# Shaping a minibinder against a bacterial nucleotidyltransferase

The starting design is a 91-residue minibinder that lays its β-strands across a mostly helical patch of a bacterial nucleotidyltransferase.

Target: MFPKSSDTITRVLARYEKVNFAYLFGSSAGFDAAHARDVDVAVYLNERDRKARNDIKLELYVALSRSLNTNEVDILVLNDAENLILLHEIVLNGIVLLDRDLDFRLHFEQRILHSAIDFRENRRAMMGI

Starting binder: NIERFEVEKGGKKFRAYVEADDEVKELEVSVRADDDGDLSVVVLSYDELSEDEKKQIAKELKKQYPGARIVFAEDNGIELRISAVEVDDDQ

Co-folded model of the target and the binder:
Amino acid sequence: MFPKSSDTITRVLARYEKVNFAYLFGSSAGFDAAHARDVDVAVYLNERDRKARNDIKLELYVALSRSLNTNEVDILVLNDAENLILLHEIVLNGIVLLDRDLDFRLHFEQRILHSAIDFRENRRAMMGI
Amino acid sequence: NIERFEVEKGGKKFRAYVEADDEVKELEVSVRADDDGDLSVVVLSYDELSEDEKKQIAKELKKQYPGARIVFAEDNGIELRISAVEVDDDQ
Repeated sequence: MFPKSSDTITRVLARYEKVNFAYLFGSSAGFDAAHARDVDVAVYLNERDRKARNDIKLELYVALSRSLNTNEVDILVLNDAENLILLHEIVLNGIVLLDRDLDFRLHFEQRILHSAIDFRENRRAMMGI
Repeated sequence: NIERFEVEKGGKKFRAYVEADDEVKELEVSVRADDDGDLSVVVLSYDELSEDEKKQIAKELKKQYPGARIVFAEDNGIELRISAVEVDDDQ
């Protein structure tokens, strides 16, 4: 855990009203945090336009890398993420840094978890009905 | 290696052209100031840039914006990849 880094990340993210919720994940969130050089942050943005989300991602990168004094920042925009395995790991094991709308985040998490369950059940139905 | 780097002047956003390996790559460059007045120069590319190309582009931009941090954003239509390049200041 990086308690000092986590507080800094949260303060930066909080300046951006369109960041609905965010997680810290990856090596920064795990047992190897003391030697981690990467900062892995996942954000869900209240912005429907992909190009506008890209602009927010750039702003967040500049702000975080400056505030943390490191260029090793990785930002995952959850709105665009398609890797269900990674999403599942973030929802289960990630550290919630910011949450402006608890009900929305909980519904998002349930959709991720149910998608994994639905995939397995659909595969069995196709194969064994 | 970059063989040619051309800049069309304009306010805080402008286009730049890089010629390497018989290809011309168009870049969109924007200059940003943070709350403290420190500059970041963001280079947006829809083409993949090598590490050597990024270093050469960053060196040229640092001549115009000394002290600025140079950030590269590469959009391949699927993912926007963002990185910063450190430029050695050996003068």

Binder residues Val42, Val71, Ala73, Leu80 and Ile82 cover a largely nonpolar stretch formed by the target's Lys57, Leu58 and Tyr61. Around it, the binder's Asp34, Asp35 and Asp75 form salt bridges with target Arg66, Arg15 and Arg50, respectively.

All structures and binding effects here come from computation, not experiment. Each mutant carries swaps in the binder and is compared with the baseline, the best design so far.

## S40A+I82L

Ser40 in strand 4 hydrogen-bonds to target Arg66, and Ile82 in strand 6 rests on target Lys57, Leu58 and Tyr61. What do alanine and leucine do here?

The pair is predicted to be tolerated, and the baseline stays. Alanine gives up the hydrogen bond, but leucine keeps isoleucine's partners, probably because it is equally large and nonpolar.

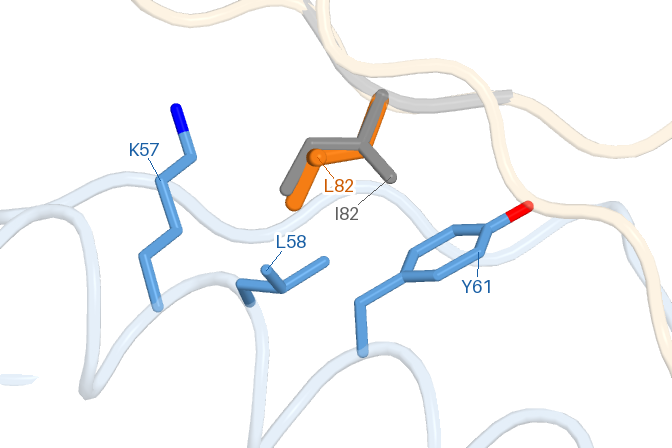
I82L beside target Lys57, Leu58 and Tyr61, with the old side chain gray, the new one orange and the target's residues blue. Dashes in these pictures mark polar contacts in a single prediction; the text counts only contacts that most of the models share.

## A73G+E86G

Ala73 in strand 5 sits against target Leu58, while loop residue Glu86 grazes target Asn71. What if both become glycine?

The mutant ranks far worse, with no reliable placement on the target. Glycine removes the methyl group that meets Leu58 and may also loosen the strand.

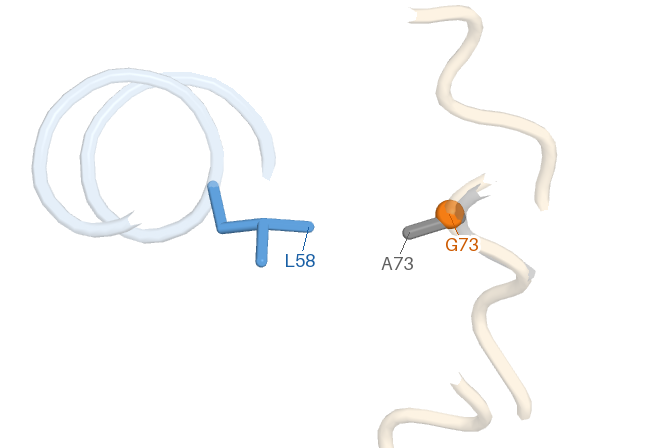
A73G near target Leu58, with the mutant overlaid on the baseline's pose.

## I78F+I82A+E86D

Loop residues Ile78 and Glu86 brush target Arg50 and Asn71, respectively, and Ile82 covers the nonpolar stretch. How does changing all three play out?

This mutant comes out behind in the prediction. Asp86 gains a hydrogen bond to target Asn71, but Ala82 reaches only target Tyr61, and the salt bridges from binder Asp34 and Asp75 disappear. The thinner packing plausibly contributes.

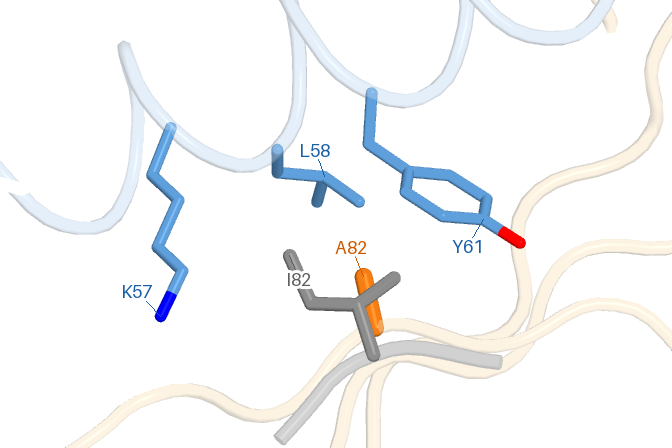
I82A with target Lys57, Leu58 and Tyr61.

## D38R+I78K+L80Y

Asp38 in strand 4 skims target Arg66, and Ile78 skims target Arg50. Leu80 in strand 6 lies on target Asn54 and Leu58, with a backbone hydrogen bond to Lys57. What do two positive charges and a ring bring?

The mutant is predicted to bind more tightly and becomes the baseline. Arg38 lies against target Arg66 despite their like charges, as arginines can when their flat ends stack. Tyr80 keeps the target Asn54 and Lys57 contacts, and binder Gly77 gains a backbone hydrogen bond to target Arg50. No single swap can take the credit.

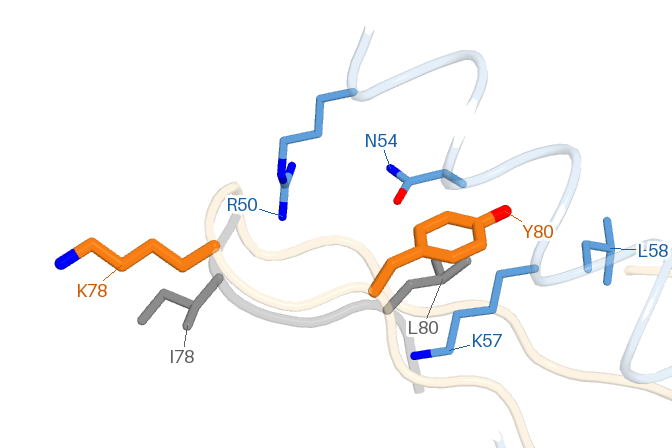
L80Y and I78K with target Arg50, Asn54, Lys57 and Leu58.

## Y80H+R81D

Tyr80 meets target Asn54 and Lys57, while neighboring Arg81 has no lasting contact. What follows from a smaller ring and a reversed charge?

The result scores far below the baseline. The binder adopts a different pose, with both new residues just grazing target Arg15, which suggests that this end of strand 6 helps set the orientation.

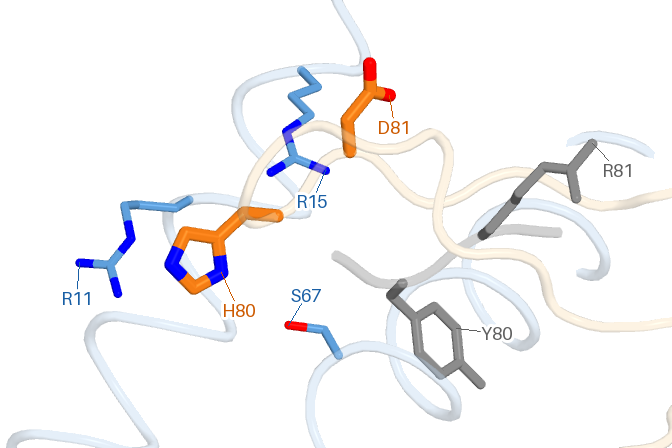
Y80H and R81D near target Arg11, Arg15 and Ser67, with the old binder overlaid on the new pose.

## R32M+D36L+V42A

Arg32 in strand 3 forms a salt bridge with target Glu59, loop residue Asp36 brushes target Arg66, and Val42 in strand 4 touches target Leu58. How do three nonpolar replacements fare?

Together they are predicted to be advantageous and are carried forward. Met32 trades the salt bridge for packing against target Val62, Ala42 still reaches Leu58, and Leu36 makes no stable contact. A flexible nonpolar chain beside a small one may fit this helix face more closely.

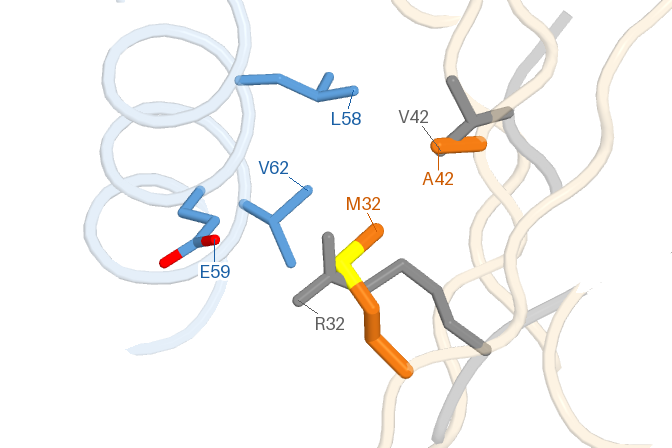
R32M and V42A with target Leu58, Glu59 and Val62.

## S40P+A42N+G67S

Ser40 and loop residue Gly67 lightly touch target Arg66, and Ala42 sits on target Leu58. What happens with proline, asparagine and serine in the mix?

The mutant ranks far worse. Binder Met32 leaves target Val62, and binder Arg38 leaves target Arg66. Proline lacks a backbone NH and may distort strand 4, while Asn42 puts a polar amide against the leucine.

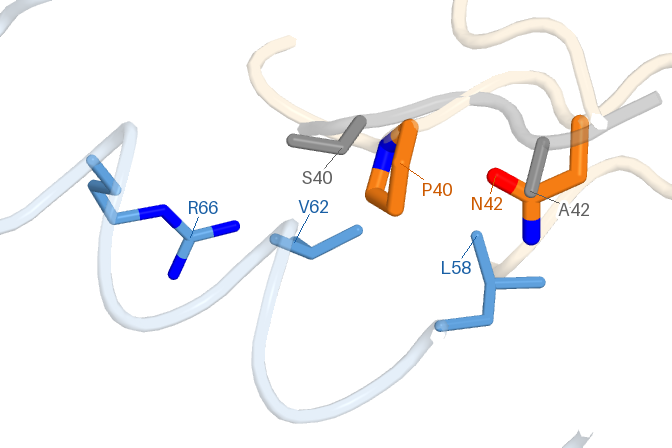
A42N and S40P with target Leu58, Val62 and Arg66.

## V18A+V71F

Val18 in strand 2 has no regular target contact, and Val71 in strand 5 touches target Tyr61. What comes of shrinking one and enlarging the other?

This mutant comes out ahead in the prediction and is the new baseline. Phe71 spans target Tyr61, Val62 and Ser65, and binder Arg38 and Ser40 gain hydrogen bonds to target Arg66. The ring's wider coverage is the likely reason, though Ala18 could act indirectly.

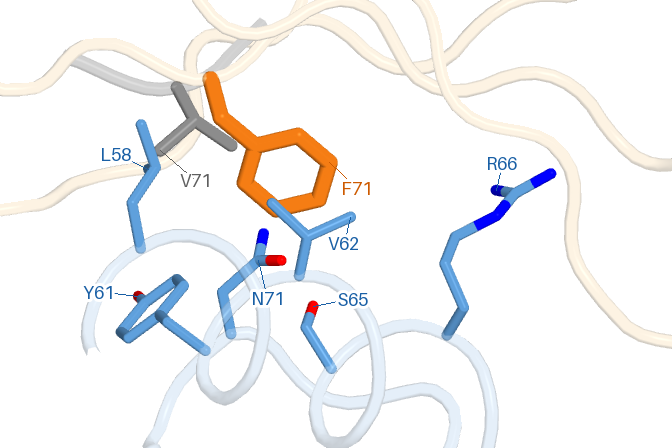
V71F with target Leu58, Tyr61, Val62, Ser65, Arg66 and Asn71.

## S40Q+Y80Q+I82F

Ser40 hydrogen-bonds to target Arg66, while Tyr80 and Ile82 flank target Leu58. How do two glutamines and a phenylalanine compare?

They score far below the baseline, and no dependable pose emerges. Glutamine at 80 sacrifices a broad packing surface, and a rigid ring at 82 may not fit.

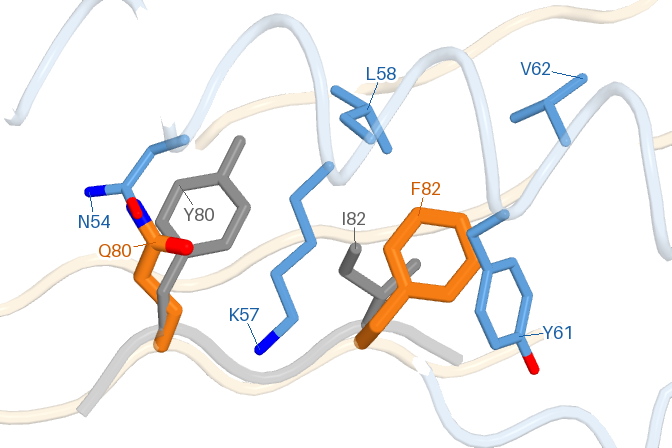
I82F and Y80Q near target Asn54, Lys57, Leu58, Tyr61 and Val62, overlaid on the baseline's pose.

## R69D+I82Y+A84S

Arg69 in strand 5 lies against target Arg66 and hydrogen-bonds to target Asn71, which Ala84 also touches. Ile82 covers target Lys57, Leu58 and Tyr61. What is the effect of more polar residues at all three?

The mutant is predicted to bind far more weakly. Asp69 does form a salt bridge with target Arg66, but Tyr82 loses target Lys57, and binder Tyr80 slips off Lys57 and Leu58. The new charge pair apparently cannot offset the disturbed packing.

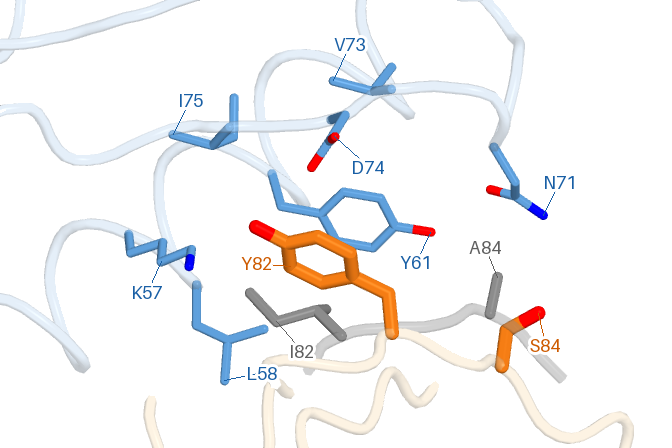
I82Y and A84S among target residues including Lys57, Leu58, Tyr61 and Asn71.

## E28K+R38I+S83W

Glu28 in strand 3 pairs with target Lys51, Arg38 lies along target Arg66 and hydrogen-bonds to its backbone, and Ser83 grazes target Tyr61. How does this trio of swaps do?

It ranks far worse. Lys28 forfeits the salt bridge, Ile38 hardly reaches Arg66, and Trp83 adds no real packing. Weakening polar contacts at both ends of the patch probably explains the drop.

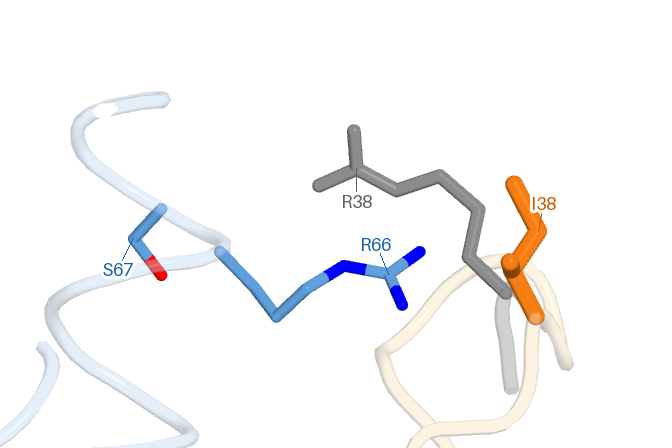
R38I with target Arg66 and Ser67.

## R38G+A42Q+F71Q

Arg38 holds target Arg66, Ala42 meets target Leu58, and Phe71 covers target Tyr61, Val62 and Ser65. What do a glycine and two glutamines change?

The combination is predicted to be highly damaging, leaving no trustworthy pose. Likely causes are the missing arginine side chain and polar amides facing a nonpolar surface.

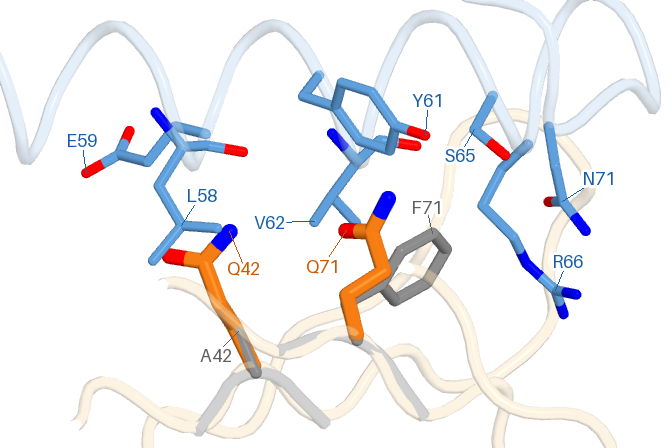
F71Q and A42Q near target residues including Leu58, Tyr61 and Val62, overlaid on the baseline's pose.

## M32Q+F71Q+I82R

Met32, Phe71 and Ile82 together cover target Leu58, Tyr61 and Val62. Where does making them polar lead?

The mutant falls far behind in the prediction, again without a convincing placement. Burying amides and a charge costs their contact with water, which this surface probably cannot repay.

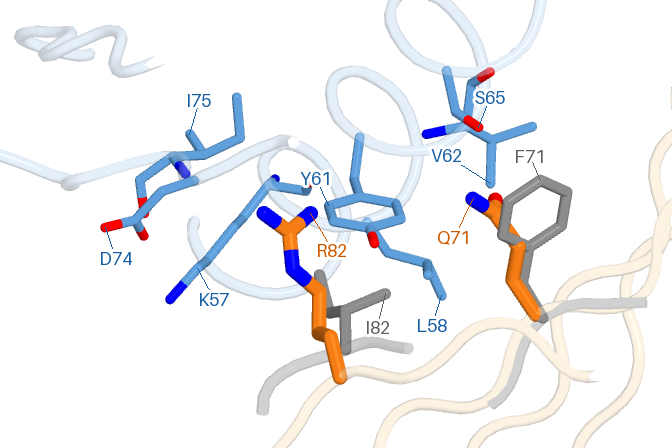
I82R and F71Q near target residues including Leu58, Tyr61 and Val62, overlaid on the baseline's pose.

## R38L+A42M+I82V

Arg38 engages target Arg66, and Ala42 and Ile82 both touch target Leu58. How does an all-aliphatic set of swaps rank?

It ranks worse. Val82 keeps its partners, but Leu38 only brushes target Arg66. Met42 extends to target Val62 as binder Met32 leaves it, hinting that they compete for room.

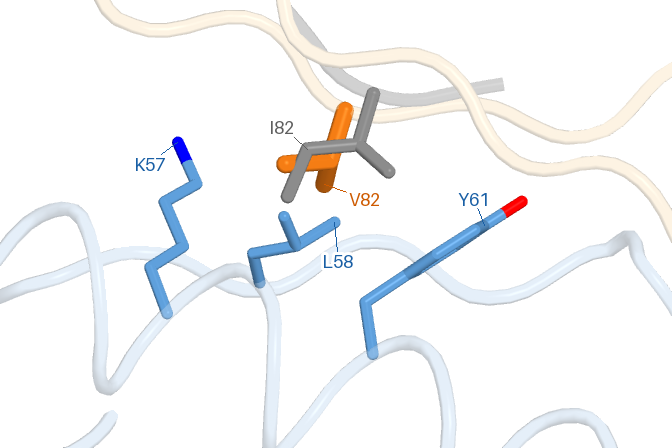
I82V with target Lys57, Leu58 and Tyr61.

## D34E+F71W+A73G

Asp34 in strand 3 now only skims target Arg66, Phe71 covers target Tyr61, Val62 and Ser65, and Ala73 touches target Leu58. What if the first two grow and the third shrinks?

The mutant scores far below the baseline. Trp71 adds contacts with target Arg66 and Asn71, yet binder Gly73 and Tyr80 both lose their packing on target Leu58. Gains at the edge seem not to replace coverage of that leucine.

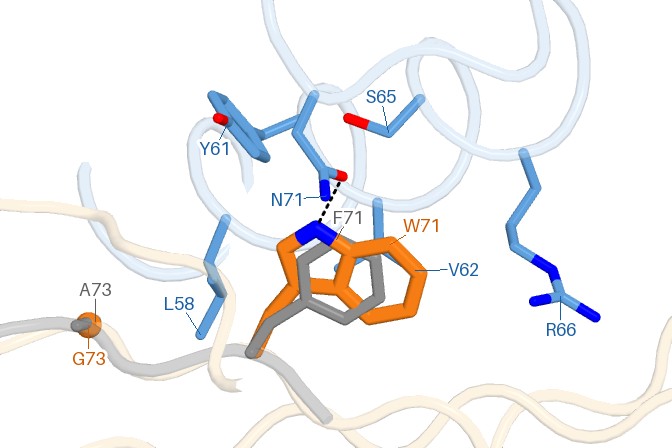
F71W and A73G with target Leu58, Tyr61, Val62, Ser65, Arg66 and Asn71.

## M32L+R69F+Y80L

Met32 touches target Val62, Arg69 meets target Arg66 and Asn71, and Tyr80 rests on target Asn54 and Leu58. What do two leucines and a phenylalanine offer?

Binding is predicted to be much weaker. Leu80 still packs well, but Leu32 scarcely reaches target Val62, and Phe69 lies on target Tyr61 and Asn71 without arginine's hydrogen bond. Binder Asp35 also loses target Arg15, so the cost may be spread widely.

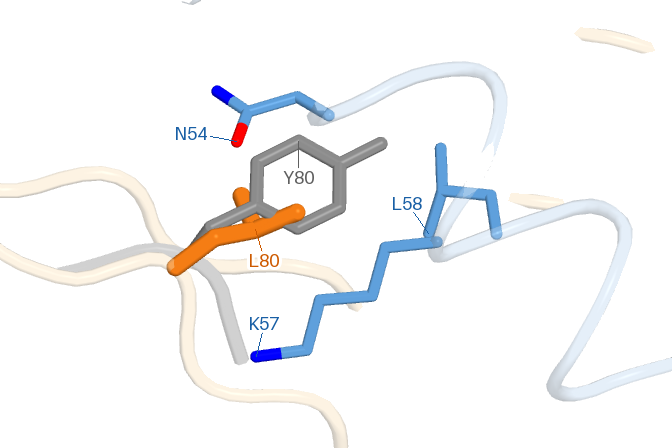
Y80L with target Asn54, Lys57 and Leu58.

## A33K+D35E

Ala33 in strand 3 makes no consistent contact, and loop residue Asp35 pairs with target Arg15. Does lengthening both matter?

The mutant ranks about level, so the baseline stands. Lys33 stays clear of the target and Glu35 keeps the salt bridge, suggesting that either acid serves.

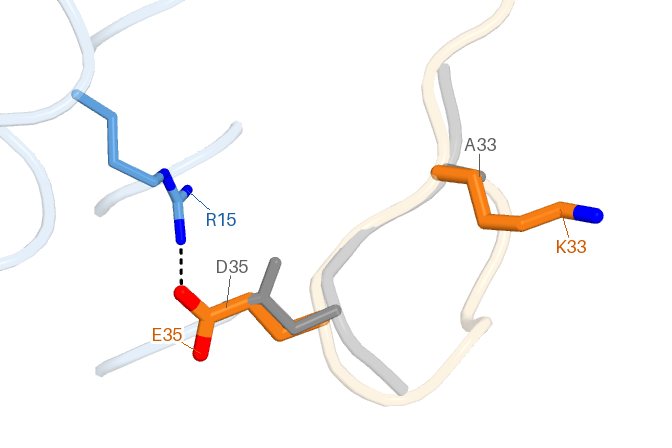
D35E and A33K with target Arg15.

## D34M+A42I+Y80L

Asp34 grazes target Arg66, while Ala42 and Tyr80 share target Leu58. How do methionine, isoleucine and leucine perform?

They come out far behind in the prediction. Met34 lies against target Arg66, but Leu80 misses target Leu58 and the salt bridge to target Arg15 breaks. Ile42 reaches target Val62 while binder Met32 loses it, again suggesting crowding.

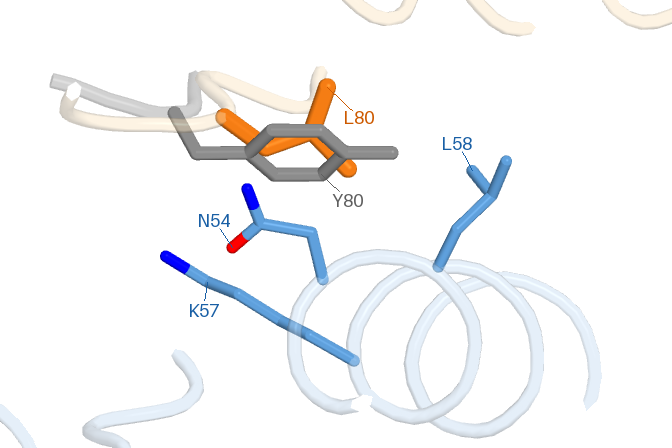
Y80L beside target Asn54, Lys57 and Leu58.

## L39E+I82M

Leu39 in strand 4 brushes target Arg66, and Ile82 sits on target Lys57, Leu58 and Tyr61. What do glutamate and methionine do?

They are predicted to be tolerated, and the baseline is unchanged. Glu39 makes a backbone hydrogen bond to target Arg66, and Met82 keeps isoleucine's partners, while binder Tyr80 loses target Lys57 and Leu58. The changes may roughly cancel.

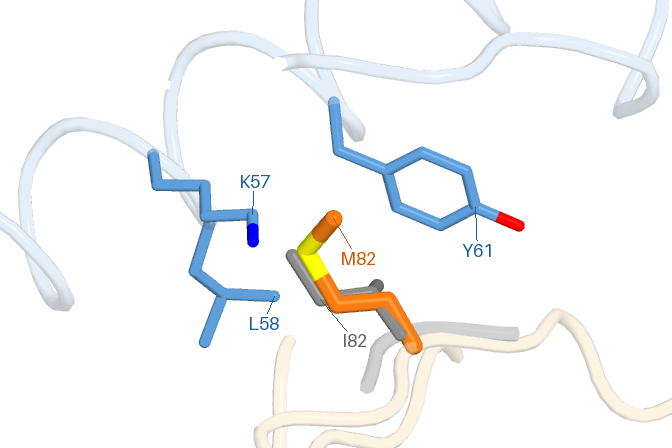
I82M with target Lys57, Leu58 and Tyr61.

## What does this target want from a binder?

The best design carries V18A+R32M+D36L+D38R+V42A+V71F+I78K+L80Y. It ranks far better than the start, with a confidently predicted interface.

Final binder: NIERFEVEKGGKKFRAYAEADDEVKELEVSVMADDLGRLSVAVLSYDELSEDEKKQIAKELKKQYPGARIFFAEDNGKEYRISAVEVDDDQ

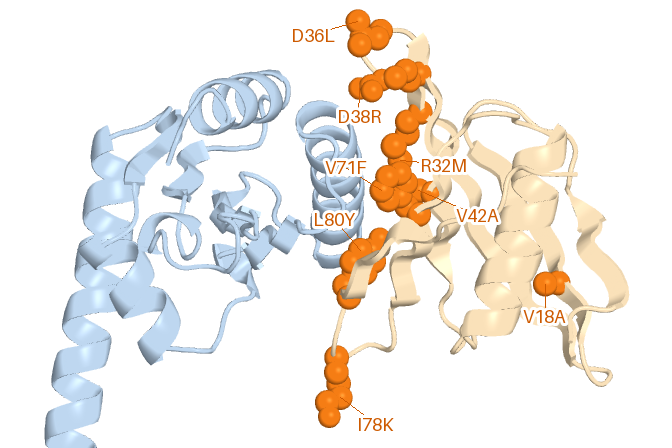
The final complex, with the target pale blue, the binder pale orange and side chains that differ from the start as orange spheres.

Because the swaps come in groups, preferences at single positions are inferences. The predictions favor close nonpolar coverage of target Leu58, Tyr61 and Val62. On the binder, that means methionine at 32, small alanines at 42 and 73, phenylalanine at 71, tyrosine at 80, and a medium nonpolar chain at 82, whether isoleucine, leucine or methionine.

At the rim, they favor binder Arg38 and Arg69 against target Arg66 despite the like charges, with Ser40 adding a hydrogen bond that seems less critical. Acids at binder positions 28 and 35 pair with target Lys51 and Arg15.

The predictions disfavor polar side chains over the nonpolar center, glycine at binder position 73, proline at 40, rings at 82 and added bulk at 42. An extra salt bridge or a wider contact at the edge is not expected to make up for disturbed packing around target Leu58.